# A minibinder against dihydroneopterin triphosphate diphosphatase

The target is dihydroneopterin triphosphate diphosphatase from Gammaproteobacteria.

Target sequence: MRHRQPVSVLVLVYATCGNVLLLKRHKPFAFWQSVTGSLEADEDHENAARRELVEETGLTTEGELYFSGNRRVFDIDPRWRHRYAPSVTQNTEFEWRYRLDRSLAVQIDSREHLGYCWMPLAQAIDTAWSWTNKDALRDLRVEV

Starting binder sequence: QESELALRFFEQLPSEYRQQFKEIYGRVGDLEEAARQVAKALGVEEDEDIEAFVASAAEGYAAWLRKQ

Modelled complex:
Amino acid sequence: MRHRQPVSVLVLVYATCGNVLLLKRHKPFAFWQSVTGSLEADEDHENAARRELVEETGLTTEGELYFSGNRRVFDIDPRWRHRYAPSVTQNTEFEWRYRLDRSLAVQIDSREHLGYCWMPLAQAIDTAWSWTNKDALRDLRVEV
Amino acid sequence: QESELALRFFEQLPSEYRQQFKEIYGRVGDLEEAARQVAKALGVEEDEDIEAFVASAAEGYAAWLRKQ
Repeated sequence: MRHRQPVSVLVLVYATCGNVLLLKRHKPFAFWQSVTGSLEADEDHENAARRELVEETGLTTEGELYFSGNRRVFDIDPRWRHRYAPSVTQNTEFEWRYRLDRSLAVQIDSREHLGYCWMPLAQAIDTAWSWTNKDALRDLRVEV
Repeated sequence: QESELALRFFEQLPSEYRQQFKEIYGRVGDLEEAARQVAKALGVEEDEDIEAFVASAAEGYAAWLRKQ
């Protein structure tokens, strides 16, 4: 099996009313996050963002998927390397957004997530686990 | 570097779990034991994930204390 690129997408799913979707991840432990996932081999970023969005929420044509222009690099903590591909020390995360006219019910992948919640953007910033997710949400707030 | 990553890990924990960690540590005086109890409360299931959580949270809280 070929090793995956140390590249991922983060998809901020939001409604124009100001609500943001967060998913409650099951493993390694329960925490809230936006749609996210690593690129597969030879996959372009838009395909990855679309694929992860569909897999994690079931949303397909209800809204508009677009690239924000933002990317972030984070270091992989050696203590957590068992959760990542061998020899990966950094990951580059590309920020995508999925805009909806309103909050919608979503269909989560129960193997990965325990549930979902729509919440105001400010609350989502406080609730999201990772600093990159928080920064991406802060950037969204500045633009809306 | 590892200490900086651990500090970030601790600071990313929801505030109720950070508070729980501090309370448990105050009672037992052992960083790793406090981290194990918080891991259990967060629902960490796999042994490797538990050990990773414990290592990050214990070092993270120690680093946080040094900054206070």

All structures and binding outcomes here come from computational prediction, and none has been measured.

## Around the target's tryptophans and R79

The first mutant carries Q12Y in binder helix 1, where the glutamine rests against target W129 and hydrogen-bonds to the backbone of target W131. It ranks far worse than the starting design, which remains the incumbent. The mutant cannot be placed reliably, but a bulky ring is plausibly a poor replacement for a slim, neutral amide.

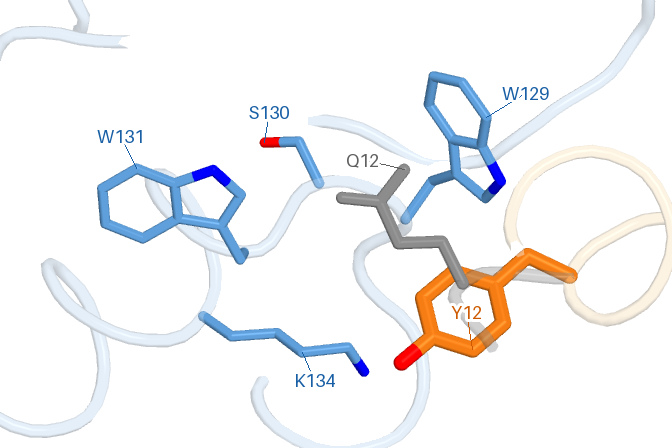
Q12Y near target W129, S130, W131 and K134, with the old side chain gray, the new one orange and target residues blue. Here and below, any dashes link polar atoms that lie close in one sampled model; some don't hold up in repeat predictions, and the text doesn't count them.

A52I enlarges a helix 4 alanine that sits against target W80. The substitution is predicted to be severely damaging. No dependable binding mode emerges, and there may be too little room beside the indole for a branched side chain.

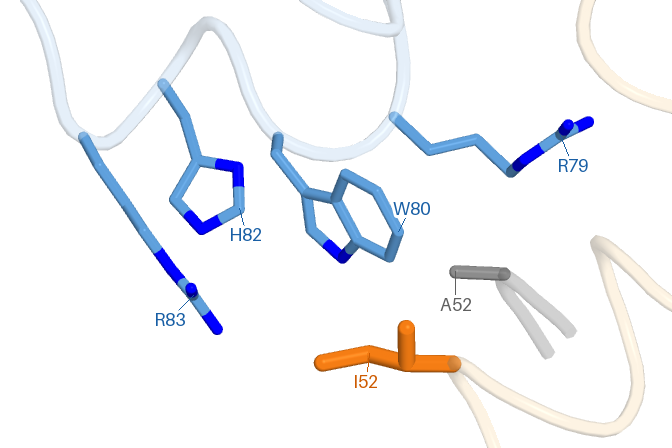
A52I with target R79, W80, H82 and R83.

E59D shortens a helix 4 glutamate that only grazes target R79. The calculation disfavors it. The mutant's placement is uncertain, though with the charge unchanged, the reach of the carboxylate or aspartate's weaker helix preference may matter.

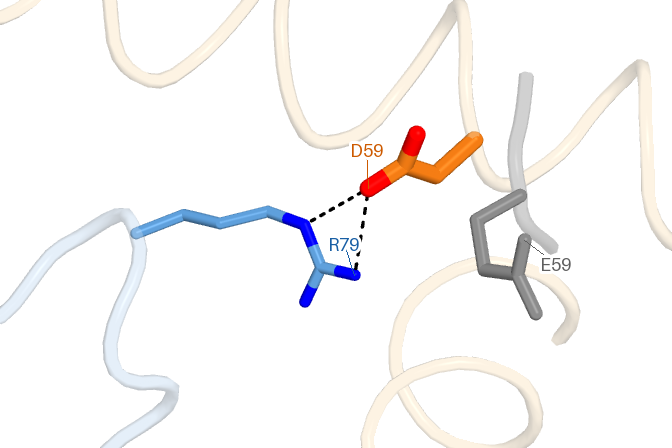
E59D beside target R79.

L13M alters the loop after helix 1, where the leucine leans on target W129. This mutant ranks better and becomes the incumbent. Methionine keeps that contact, while binder Q12 now meets target S130 and binder P14 meets target W129. The flexible, unbranched side chain may let the loop settle more closely around the tryptophan.

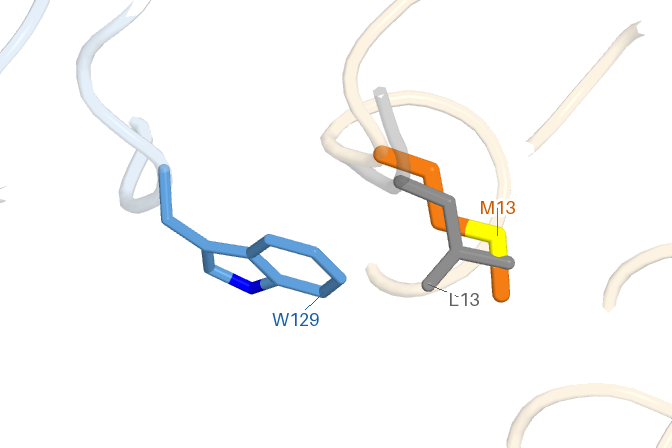
L13M beside target W129.

S56A removes a helix 4 hydroxyl that hydrogen-bonds to target W80. The change is predicted to be deleterious. Alanine makes only glancing contact with target D77, R79 and W80. Binder Q12, S15 and F53 gain contacts with target K134, D126 and W129, respectively, but these apparently do not make up for the lost bond.

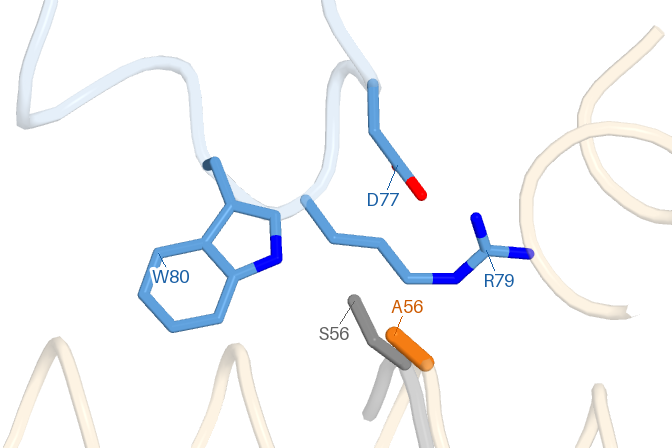
S56A with target D77, R79 and W80.

Q12Y is next made on the L13M background, where the glutamine touches target W129 and S130 and bonds to the W131 backbone. It ranks worse. Tyrosine lies against target W131 and K134, and binder S15 gains a hydrogen bond to target D126. Ring packing seems an inadequate substitute for the amide's fit.

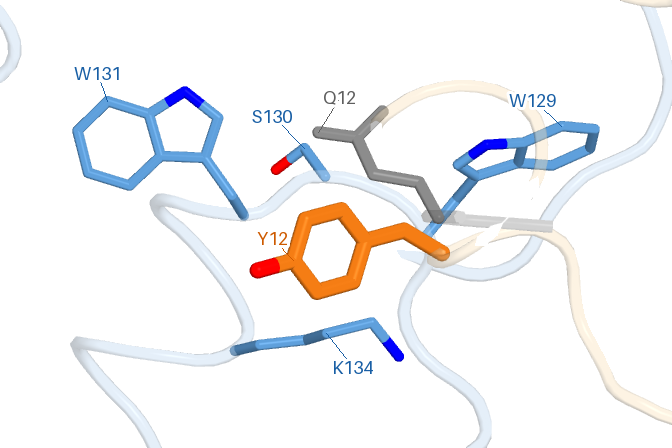
Q12Y with target W129, S130, W131 and K134.

A55S adds a hydroxyl to a helix 4 alanine that contacts target R79. The calculation favors it, and it joins L13M in the incumbent. Serine keeps the packing and hydrogen-bonds to the arginine, a likely source of the gain. Elsewhere, the backbone of binder Q12 bonds to target K134, binder S15 bonds to target D126 through backbone and side chain, and binder F9 loses touch with target F29.

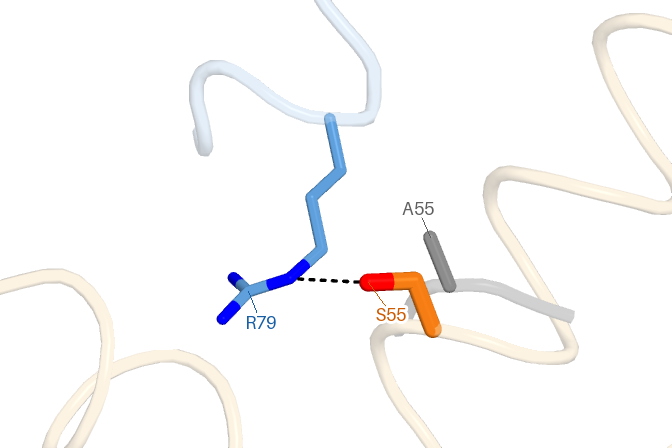
A55S beside target R79.

## Along the binder's first helix

S3E replaces a helix 1 serine that has no persistent contact with the target. Predicted to be beneficial, it is carried forward with L13M and A55S. Glutamate finds no steady partner either, so contacts do not explain the result. A negative charge near the helix's N-terminus may stabilize the helix itself.

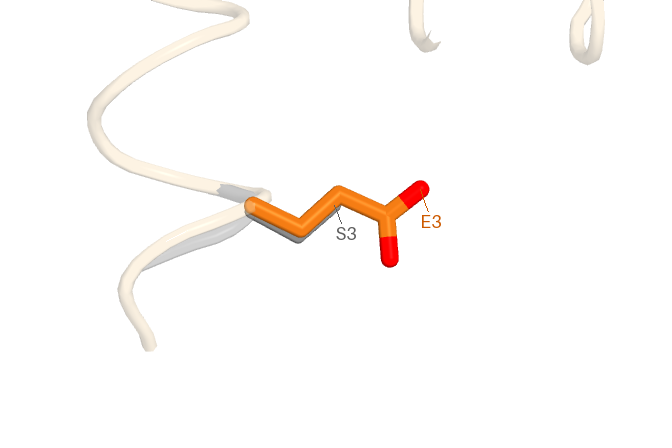
S3E on the binder, with no target residue near enough to be drawn.

Q12Y is tried on this incumbent, whose glutamine touches target W129 and S130, bonds to the W131 backbone and uses its own backbone to bond to target K134. The calculation strongly disfavors it. Tyrosine contacts target W129, W131 and K134 but makes neither hydrogen bond, again suggesting a site suited to the amide. Binder F9 regains target F29, while binder S15 loses its backbone bond to target D126.

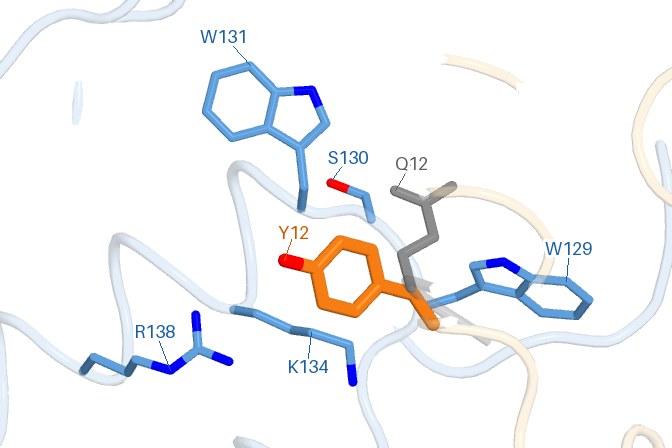
Q12Y with target W129, S130, W131, K134 and R138.

Q12F puts a ring without a hydroxyl in place of the same glutamine and its bonds to target W131 and K134. The mutant ranks far worse. Phenylalanine touches both residues without bonding to them, and binder S15 loses its backbone bond, although binder F9 picks up target F29 and a backbone bond to target W129. Tyrosine's hydroxyl is therefore unlikely to be the main problem.

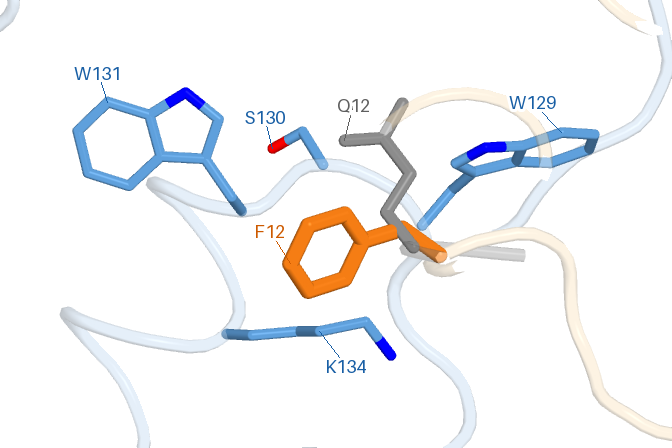
Q12F with target W129, S130, W131 and K134.

Q12K exchanges that amide, held beside target W129 and S130, for a flexible, positively charged side chain. The predicted effect is highly deleterious. There is no trustworthy pose to inspect, but lysine's amine cannot accept a hydrogen bond as the amide can, and target K134 might repel it.

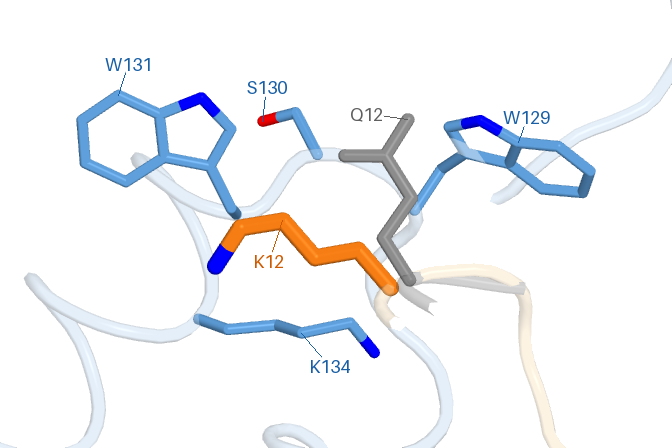
Q12K laid onto the earlier design's pose, with target W129, S130, W131 and K134.

## The binder's loops and the contact face of helix 1

V44A trims a valine in the loop between helices 3 and 4 that rests on target F29. The substitution is predicted to be advantageous and enters the incumbent. Alanine only brushes target P28 and F29, so added contact cannot account for the gain. The loop may simply accommodate a smaller residue more easily.

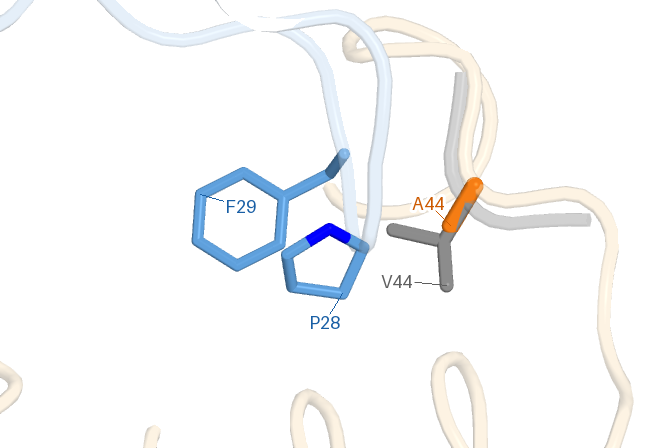
V44A beside target P28 and F29.

With V44A in place, Q12Y replaces a glutamine that still touches target W129 and S130 and bonds to W131 and K134. It ranks far below the incumbent. Tyrosine contacts only target K134, and the salt bridge from binder E46 to target K27 disappears. The apparent preference for the amide holds across backgrounds.

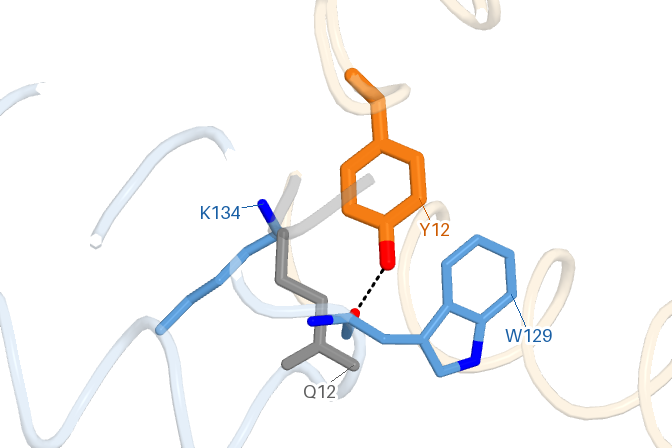
Q12Y with target W129 and K134, the old binder laid onto the new pose.

A6G removes a helix 1 methyl group at the fringe of target D77 and R79. It is heavily disfavored by the calculation. The resulting complex is uncertain, and since the old contacts are marginal, destabilization of the helix by glycine is the likelier cause.

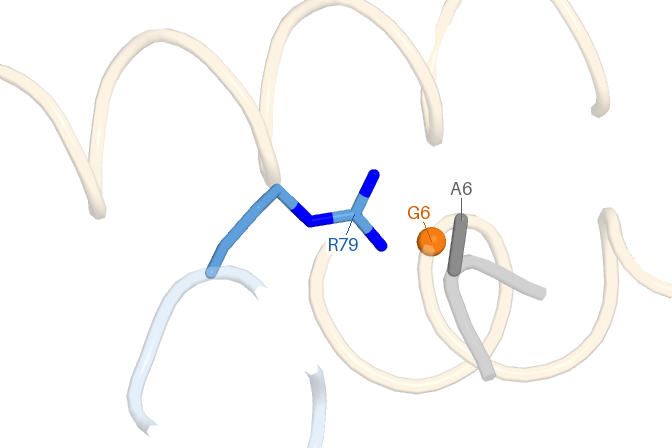
A6G near target R79.

E45K reverses the charge of a binder loop residue that skims target H26 and P28. The change is predicted to be very damaging. No reliable arrangement is found, so repulsion from nearby target K27 is only a possible explanation.

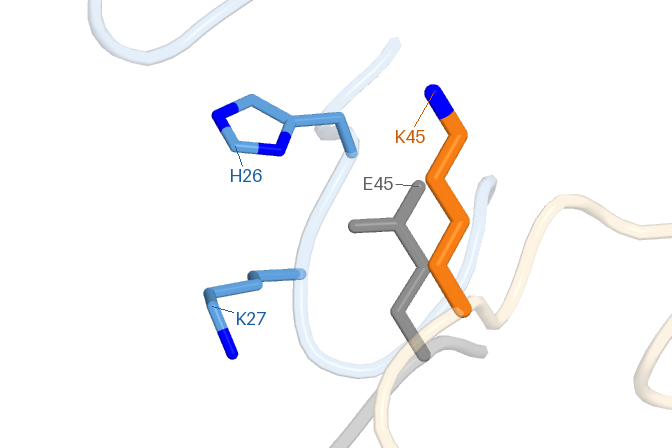
E45K near target H26 and K27.

P14K replaces the loop proline that lies against target T127 and W129. This mutant ranks much worse. Its position on the target is unresolved, but proline's rigid ring may both supply packing and hold the loop in shape.

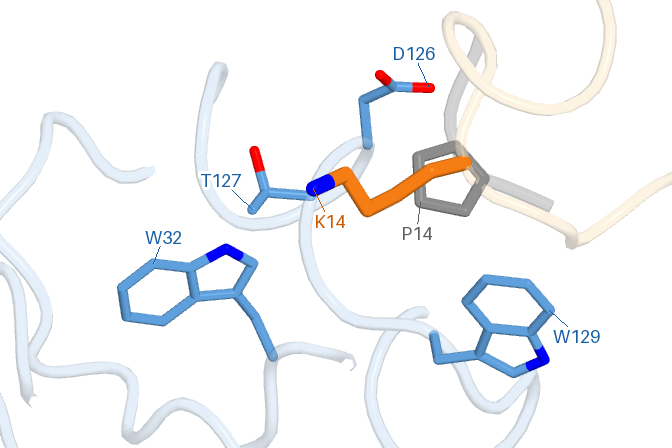
P14K laid onto the earlier design's pose, with target W32, D126, T127 and W129.

## Helix 1 between target R79 and W131

E2L changes a helix 1 glutamate that forms a salt bridge and a backbone hydrogen bond with target R79. It is predicted to be neutral, and the incumbent stays. Leucine keeps the backbone bond and nestles against target P78 and R79. This packing may offset the loss of both its own salt bridge and the one between binder E46 and target K27.

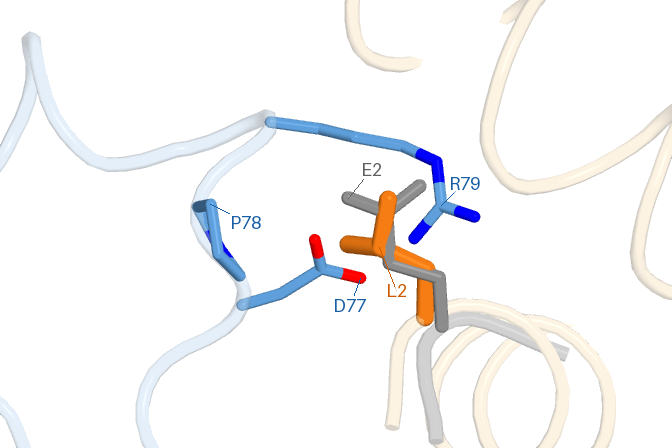
E2L with target D77, P78 and R79.

Q12E turns the amide that bonds to the backbone of target W131 into a carboxylate of nearly the same shape. The calculation disfavors it by a wide margin. Glutamate retains all the glutamine's contacts, so these alone do not explain the result, and a cost for partly burying a charge is plausible. Binder F9 regains target F29, but binder E2 loses its salt bridge, binder P14 its contact with target T127, and binder S15 its backbone bond to target D126.

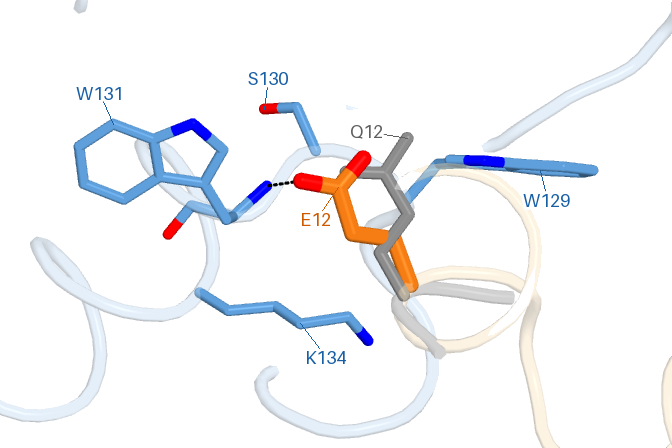
Q12E with target W129, S130, W131 and K134.

L5K puts a positive charge where a helix 1 leucine lies against target D77. It ranks worse. Lysine forms no lasting target contact, even with the aspartate, and the binder shifts. Binder Y17 now engages target A30 and W129, and binder R18 pairs with target D126, while binder E2 and R8 lose their contacts with target R79 and W131, respectively. Leucine probably helps hold this end of the helix in place.

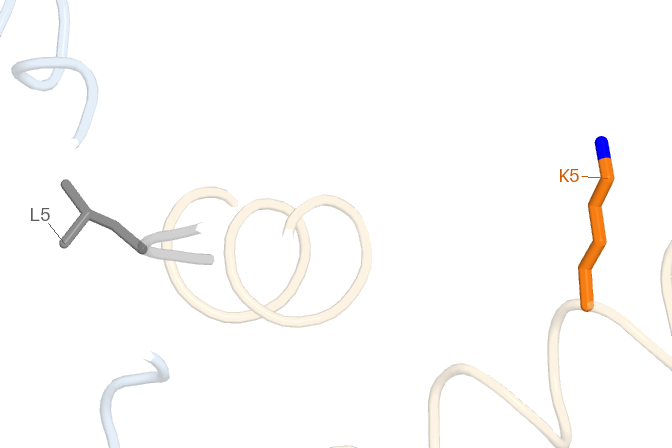
L5K with the old binder laid onto the new pose and no target residue near enough to be drawn.

## The interface as a whole

The best design is S3E/L13M/V44A/A55S, which ranks far better than the start and has a confidently predicted interface.

Final binder sequence: QEEELALRFFEQMPSEYRQQFKEIYGRVGDLEEAARQVAKALGAEEDEDIEAFVSSAAEGYAAWLRKQ

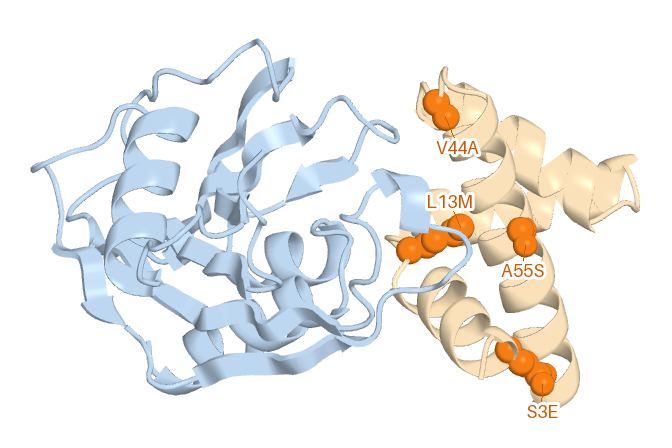
The final complex, with the target pale blue, the binder pale orange and side chains that differ from the start as orange spheres.

The predictions favor a binder that covers target F29, W80 and W129 with nonpolar side chains, here binder F9, M13, P14, L42, A52 and F53. Methionine is preferred to leucine at 13, proline to lysine at 14 and alanine to isoleucine at 52, while the other three are untested. At binder position 44, alanine is preferred to valine.

Around this patch, the calculation favors closely fitted polar groups. The clearest case is the neutral amide of binder Q12 against the backbone of target W131. Serines at binder positions 55 and 56 supply hydrogen bonds to target R79 and W80. Binder S15 bonds to target D126, and binder E46, D49 and E59 pair with target K27, R83 and R79, respectively. Binder position 2 tolerates leucine, and position 3 benefits from glutamate without a steady target contact.

On the binder, the predictions argue against aromatic or charged replacements for Q12, extra bulk at 52, removing the hydroxyl at 56, shortening E59, glycine at 6, and lysine at 5, 14 or 45.